The starting design is an antibody Fv that sits on its target, a DUF3489 domain-containing protein from Alphaproteobacteria, through the three loops of its heavy chain.

The target sequence is MARAQNVKTKTLSSETRKISTAATAATRETNKAATIVALLKSKRGATIPELMEATGWQSHSVRGFLAGALRTRHGLEPVSDKRDGELRRYRAR

The starting design is VH: QVQLVESGGGVVQPGRSLRLSCAASGFPFDYHGMHWVRQAPGKGLEWVALIRAFGAKAYYADSVKGRFTISRDNSKNTVYLQVNTLRAEDTALYYCARHLLTESTPDTLYLDYWGQGTLVTVSS VL: QSVLTQPPSVSAAPGQMVTISCSGSSSNIGSNGVSWYQHLPGTAPKLLIYDNNKRPSGIPDRFSGSKSGTSVTLGITGLQTGDEADYYCGTWDNSLNAGVFGGGTKLTVL

Every structure and outcome here is an in silico prediction, with binding judged by a model's interface score and never measured. H: and L: mark the antibody's heavy and light chains, and residues without a prefix belong to the target. Numbering runs sequentially along each chain and follows no antibody scheme.

In CDR-H1, H:P28 rests against the target's R44, while H:Y31 lies on L39, R44 and E50 and hydrogen bonds to the backbone of G45. The backbone of H:G33 bonds to E53. In CDR-H2, H:R52 forms a salt bridge with E53, the backbone of H:A53 bonds to the same glutamate, and H:F54 covers L39 and A54. In CDR-H3, H:L101 lies across P49, E50 and E53, and H:P106 meets G56. H:E103 reaches along I48, P49 and M52, making a hydrogen bond to S59 and a salt bridge with R63. This design is our first lead.

We begin with H:Y31→I/H:F54→W/H:H99→F, which is predicted to be neutral. The isoleucine keeps L39 and E50 and adds A54, but gives up R44 and G45. The tryptophan leaves L39 and A54 for E53, T55 and G56, and the phenylalanine only grazes E53, as the histidine did. The pose shifts, gains and losses may cancel, and we keep the starting design.

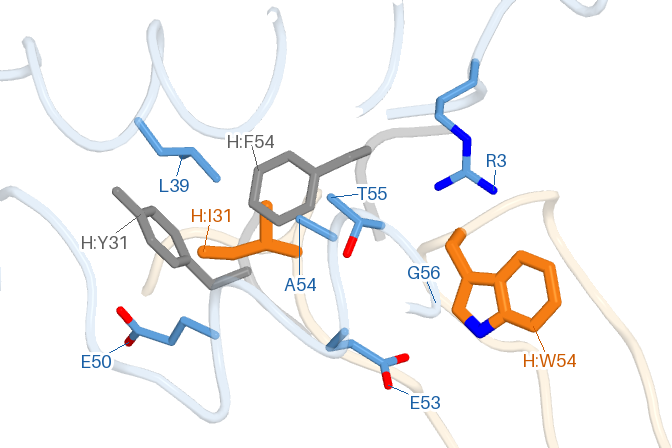
H:Y31→I and H:F54→W are shown with the target's L39, E50 and E53 to G56, with old side chains gray, new ones orange and target residues blue. Throughout, dashed lines are the polar contacts of just the one model drawn; a bond that most other predictions lack is treated as absent in the text.

The single replacement H:H99→K is predicted to be strongly beneficial. Where the histidine at the base of CDR-H3 hardly reached E53, the lysine lies against it and forms a salt bridge. A long, positive side chain appears to supply what neither histidine nor phenylalanine could. H:R52 loses its own bridge to E53, while H:P106 gains contact with W57 and Q58. This design becomes the current lead.

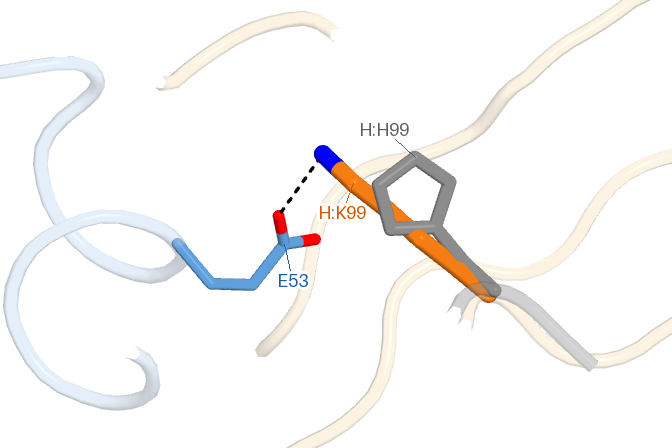
H:H99→K is shown with the target's E53.

Next comes H:Y31→F/H:H32→R/H:S104→L, computed to be highly unfavorable. The phenylalanine keeps the tyrosine's packing but has no hydroxyl to offer G45. The arginine remains at the fringe of E53, and the leucine at the fringe of M52. The backbone bond from H:A53 to E53 also goes. Lost hydrogen bonds may contribute, but we cannot single out one replacement.

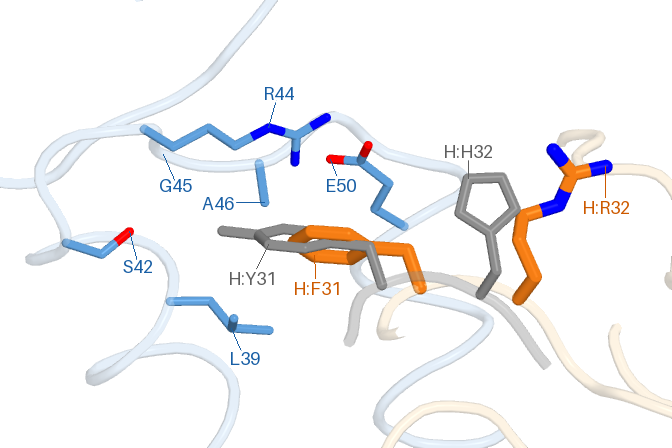
H:Y31→F and H:H32→R are shown with the target's L39, R44, G45 and E50.

The design with H:P28→D/H:A53→S/H:G55→I is superior by the score. The aspartate turns simple contact with R44 into a salt bridge. The serine retains the backbone bond to E53 and adds a hydrogen bond to the backbone of A54. The isoleucine reaches K32 and T35, on a helix where glycine made no steady contact. H:R52 also recovers its bridge to E53. Each replacement is a plausible contributor. H:Y31 loses its bond to G45, so that bond is evidently dispensable here. We carry all three forward in the current lead.

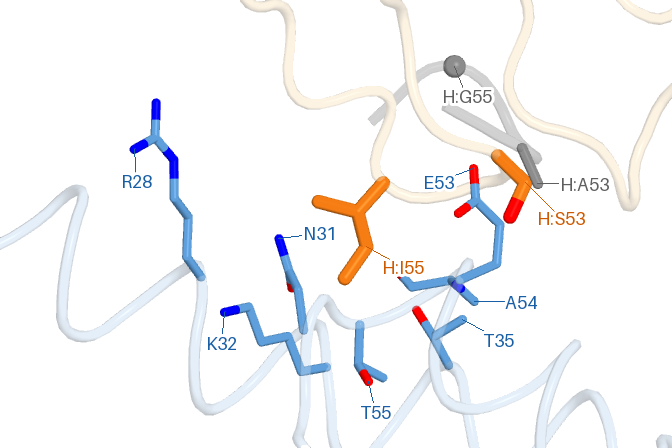
H:A53→S and H:G55→I are shown with the target's K32, T35, E53 and A54.

H:D28→E/H:Y31→M/H:I55→V is predicted to be deleterious. The glutamate still touches R44 but makes no salt bridge, despite having the same charge. The methionine holds L39 and E50 and lets go of R44. The shorter valine leaves K32 and T35 and merely brushes A54, and H:S53 loses its bond to A54. Side-chain length seems to matter even when the chemistry is conserved.

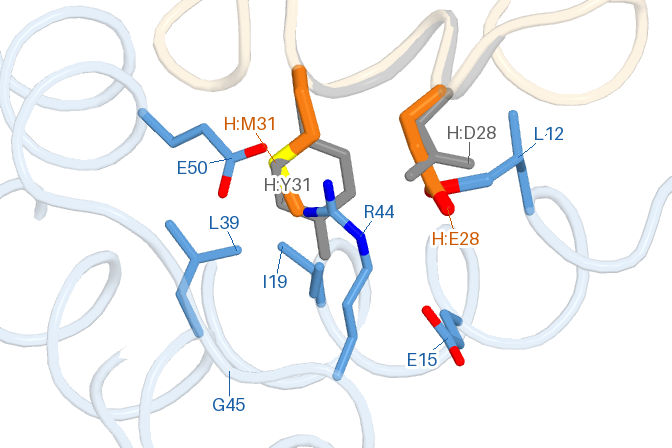
H:Y31→M and H:D28→E are shown with the target's L39, R44 and E50, the old binder laid onto the new pose.

On its own, H:K57→E is predicted to be tolerated, with no clear gain. The lysine in CDR-H2 had no steady partner, whereas the glutamate forms a salt bridge with K32. Meanwhile H:R52 gains contact with G56 and loses a hydrogen bond to the backbone of E53. An exposed ion pair may earn little in competition with water, and the current lead stands.

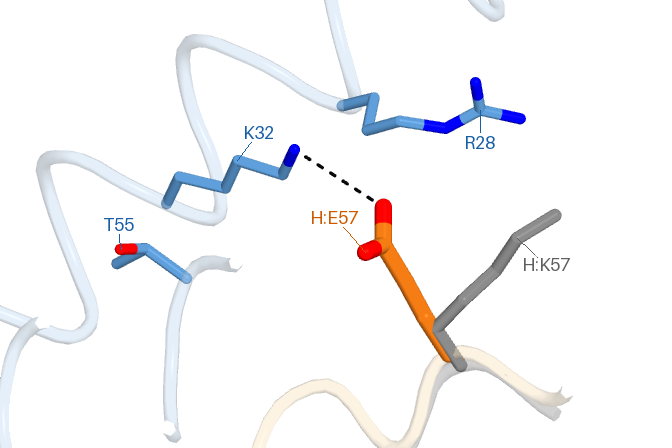
H:K57→E is shown with the target's R28, K32 and T55.

With H:S53→H, the design is far inferior by the score. The serine bonded to both E53 and A54, but the histidine holds on to nothing. The pose shifts, and H:I55 slips from K32 and T35 to T55. Since alanine and serine both fit here, the likely explanation is that the ring needs more room than this spot allows.

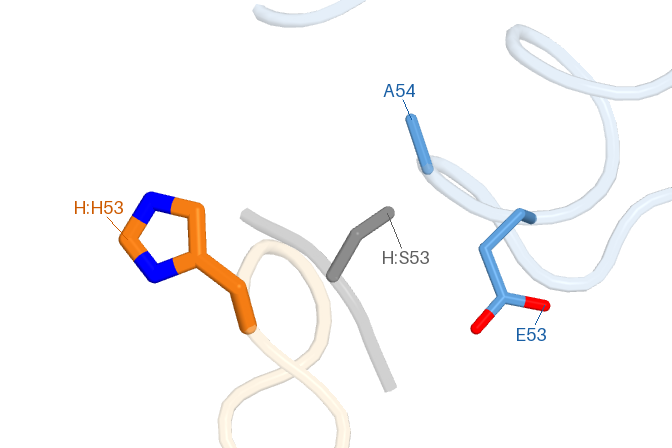
H:S53→H is shown with the target's E53 and A54.

The aromatic set H:I55→W/H:L101→F/H:E103→Y is predicted to be severely damaging. The tryptophan loses the isoleucine's hold on K32 and T35, while the phenylalanine covers the same residues as the leucine. The tyrosine lies on I48, P49 and L87, abandoning the hydrogen bond to S59 and the salt bridge with R63. Added bulk apparently cannot make up for these specific contacts.

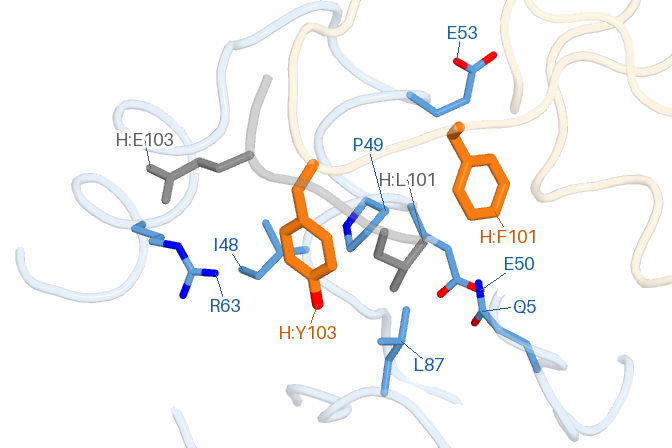
H:E103→Y and H:L101→F are shown with the target's I48, P49, E50, E53, R63 and L87.

For H:I51→Y/H:F54→E/H:T105→N, the result is computed to be very unfavorable. The model cannot place this antibody reliably, so we have no new contacts to read. In the current lead, H:I51 and H:T105 are peripheral, while H:F54 covers T35, L39 and A54. Putting a charge on that largely nonpolar patch could be costly, though this remains a guess.

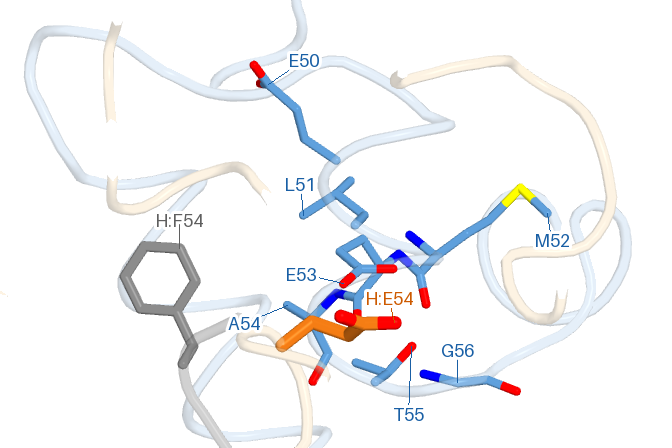
H:F54→E is shown with the target's E50 to G56, the variant laid onto the earlier design's pose.

We turn to H:D28→S/H:S53→P/H:I55→G, which is predicted to be strongly deleterious. The serine hydrogen bonds to R44 but cannot pair with its charge. The proline touches E53, yet it has neither a backbone NH nor a hydroxyl, and the bonds to E53 and A54 disappear. The glycine leaves K32 and T35 uncovered. H:Y31 regains its bond to G45, which is not enough to compensate.

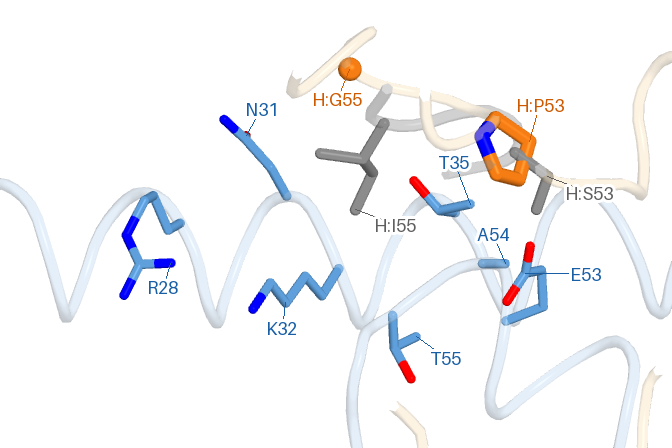
H:I55→G and H:S53→P are shown with the target's K32, T35, E53 and A54.

The combination H:H32→K/H:I51→L/H:T102→D is inferior by the score. Like the histidine, the lysine only skims E53. The leucine loses the isoleucine's faint contact with that residue, and the aspartate stays at the margin of P49 and M52. The pose shifts and H:S53 loses its bond to A54, so the cost may be indirect.

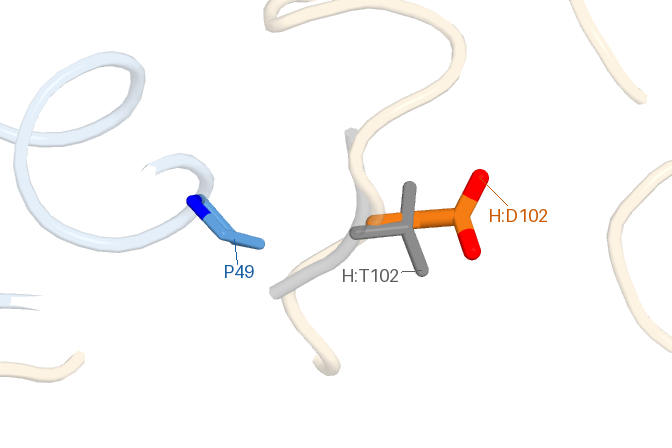
H:T102→D is shown with the target's P49.

H:D107→N, in CDR-H3, is predicted to be neutral. Neither side chain makes steady contact with the target, which probably explains why removing the charge matters so little. H:P106 loses contact with M52 at no evident cost, and the current lead is unchanged.

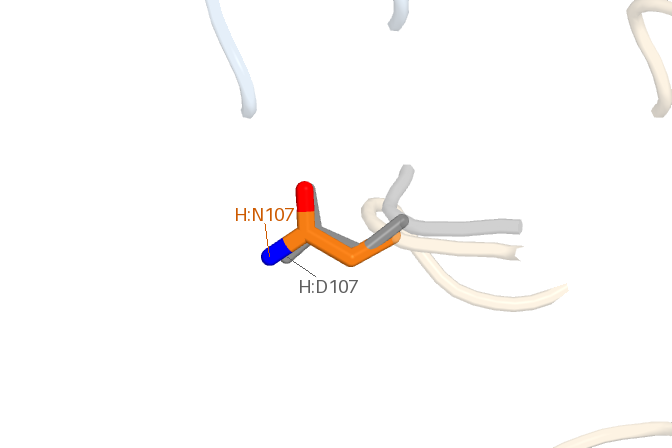
H:D107→N is shown with no target residue close enough to be drawn.

The design carrying H:H32→Y/H:A58→T/H:T105→S is predicted to be advantageous. The tyrosine still only grazes E53, and the threonine, like the alanine, stays clear of the target. The serine adds a light touch on Q58 to the existing one on M52. H:R52 and H:S53 each lose a hydrogen bond to E53, so the contacts do not explain the gain. All three replacements pass into the current lead.

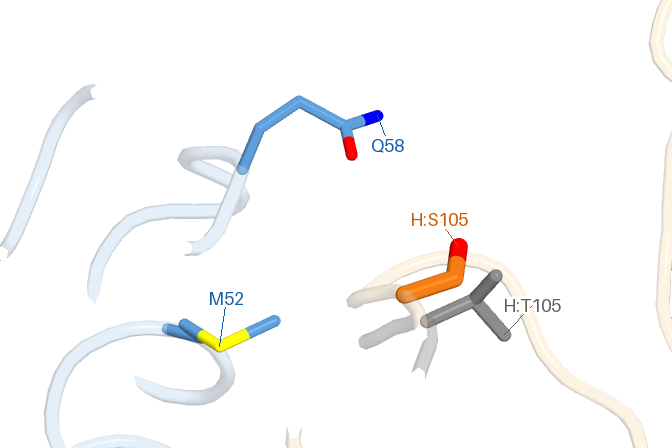
H:T105→S is shown with the target's M52 and Q58.

H:Y32→G/H:G33→R/H:L101→M is computed to be markedly unfavorable. The new glycine loses touch with E53, and the methionine keeps the leucine's contacts. The arginine trades a backbone bond to E53 for a salt bridge, but the pose shifts, H:S53 releases A54, and H:I55 leaves K32 and T35. With H:R52 and H:K99 already around E53, another large cation may crowd the site.

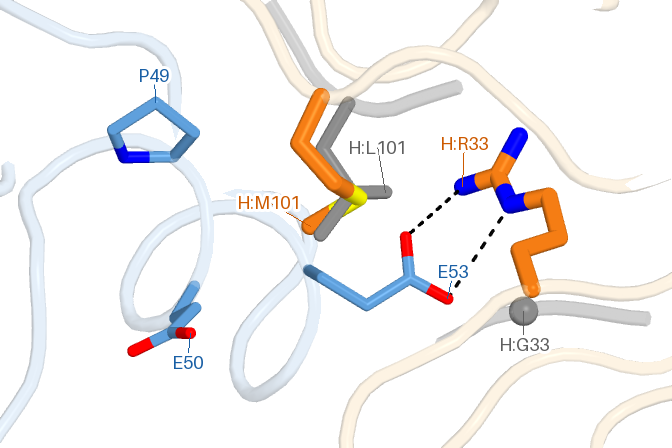
H:L101→M and H:G33→R are shown with the target's P49, E50 and E53.

The replacement H:D30→N in CDR-H1 is predicted to be tolerated, leaving the score about where it was. Neither residue engages the target steadily, so this charge seems unimportant to the interface. We keep the aspartate.

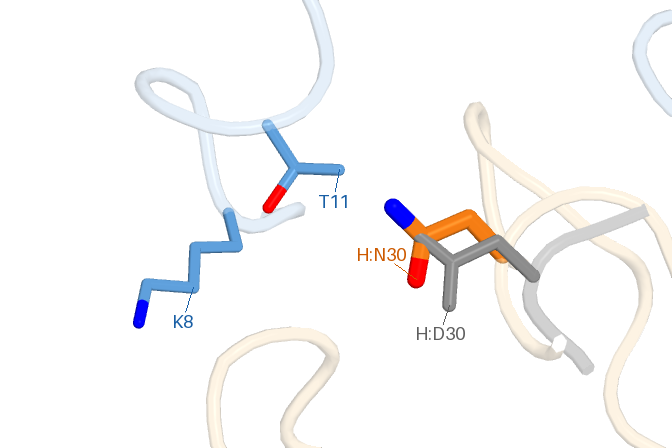
H:D30→N is shown with the target's K8 and T11.

The best design overall therefore carries H:P28→D/H:H32→Y/H:A53→S/H:G55→I/H:A58→T/H:H99→K/H:T105→S, with the light chain unchanged. It is far superior to the start by the score, and its interface is modelled with confidence.

Its sequence is VH: QVQLVESGGGVVQPGRSLRLSCAASGFDFDYYGMHWVRQAPGKGLEWVALIRSFIAKTYYADSVKGRFTISRDNSKNTVYLQVNTLRAEDTALYYCARKLLTESSPDTLYLDYWGQGTLVTVSS VL: QSVLTQPPSVSAAPGQMVTISCSGSSSNIGSNGVSWYQHLPGTAPKLLIYDNNKRPSGIPDRFSGSKSGTSVTLGITGLQTGDEADYYCGTWDNSLNAGVFGGGTKLTVL

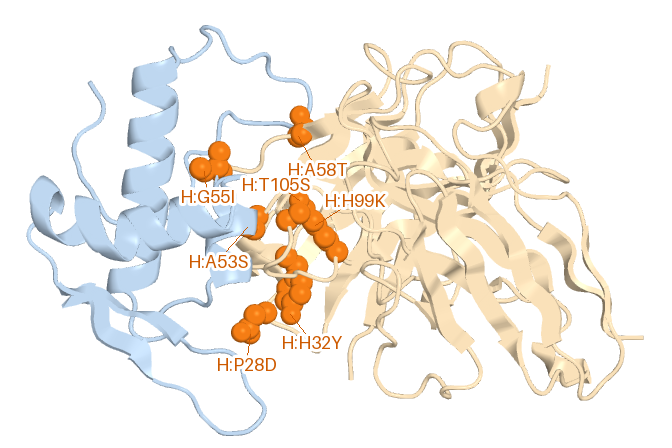
The whole final complex is shown with the target pale blue, the binder pale orange and side chains that differ from the start as orange spheres.

So what does this target want? The predictions favor a binder centered on its E53, with H:K99 and H:R52 supplying positive charge and H:G33 a backbone hydrogen bond. The lysine is the one gain traced to a single replacement. On either side, they favor acidic partners for the target's arginines: a short H:D28 for R44, and H:E103 for R63 and nearby S59. H:S53 offers a small, polar fit beside A54. The modelled packing comes from H:Y31 and H:F54 around L39, H:I55 on K32 and T35, H:L101 over P49 and E50, and H:P106 along M52 and G56 to Q58.

The predictions argue against histidine at H:53. Less certainly, because these came in combinations, they disfavor proline there, arginine at H:33, a charge at H:54, tyrosine at H:103, and side chains smaller or much bulkier than isoleucine at H:55. Changing the charge at H:30, H:57 or H:107 does little, and an extra salt bridge is not in itself expected to strengthen binding.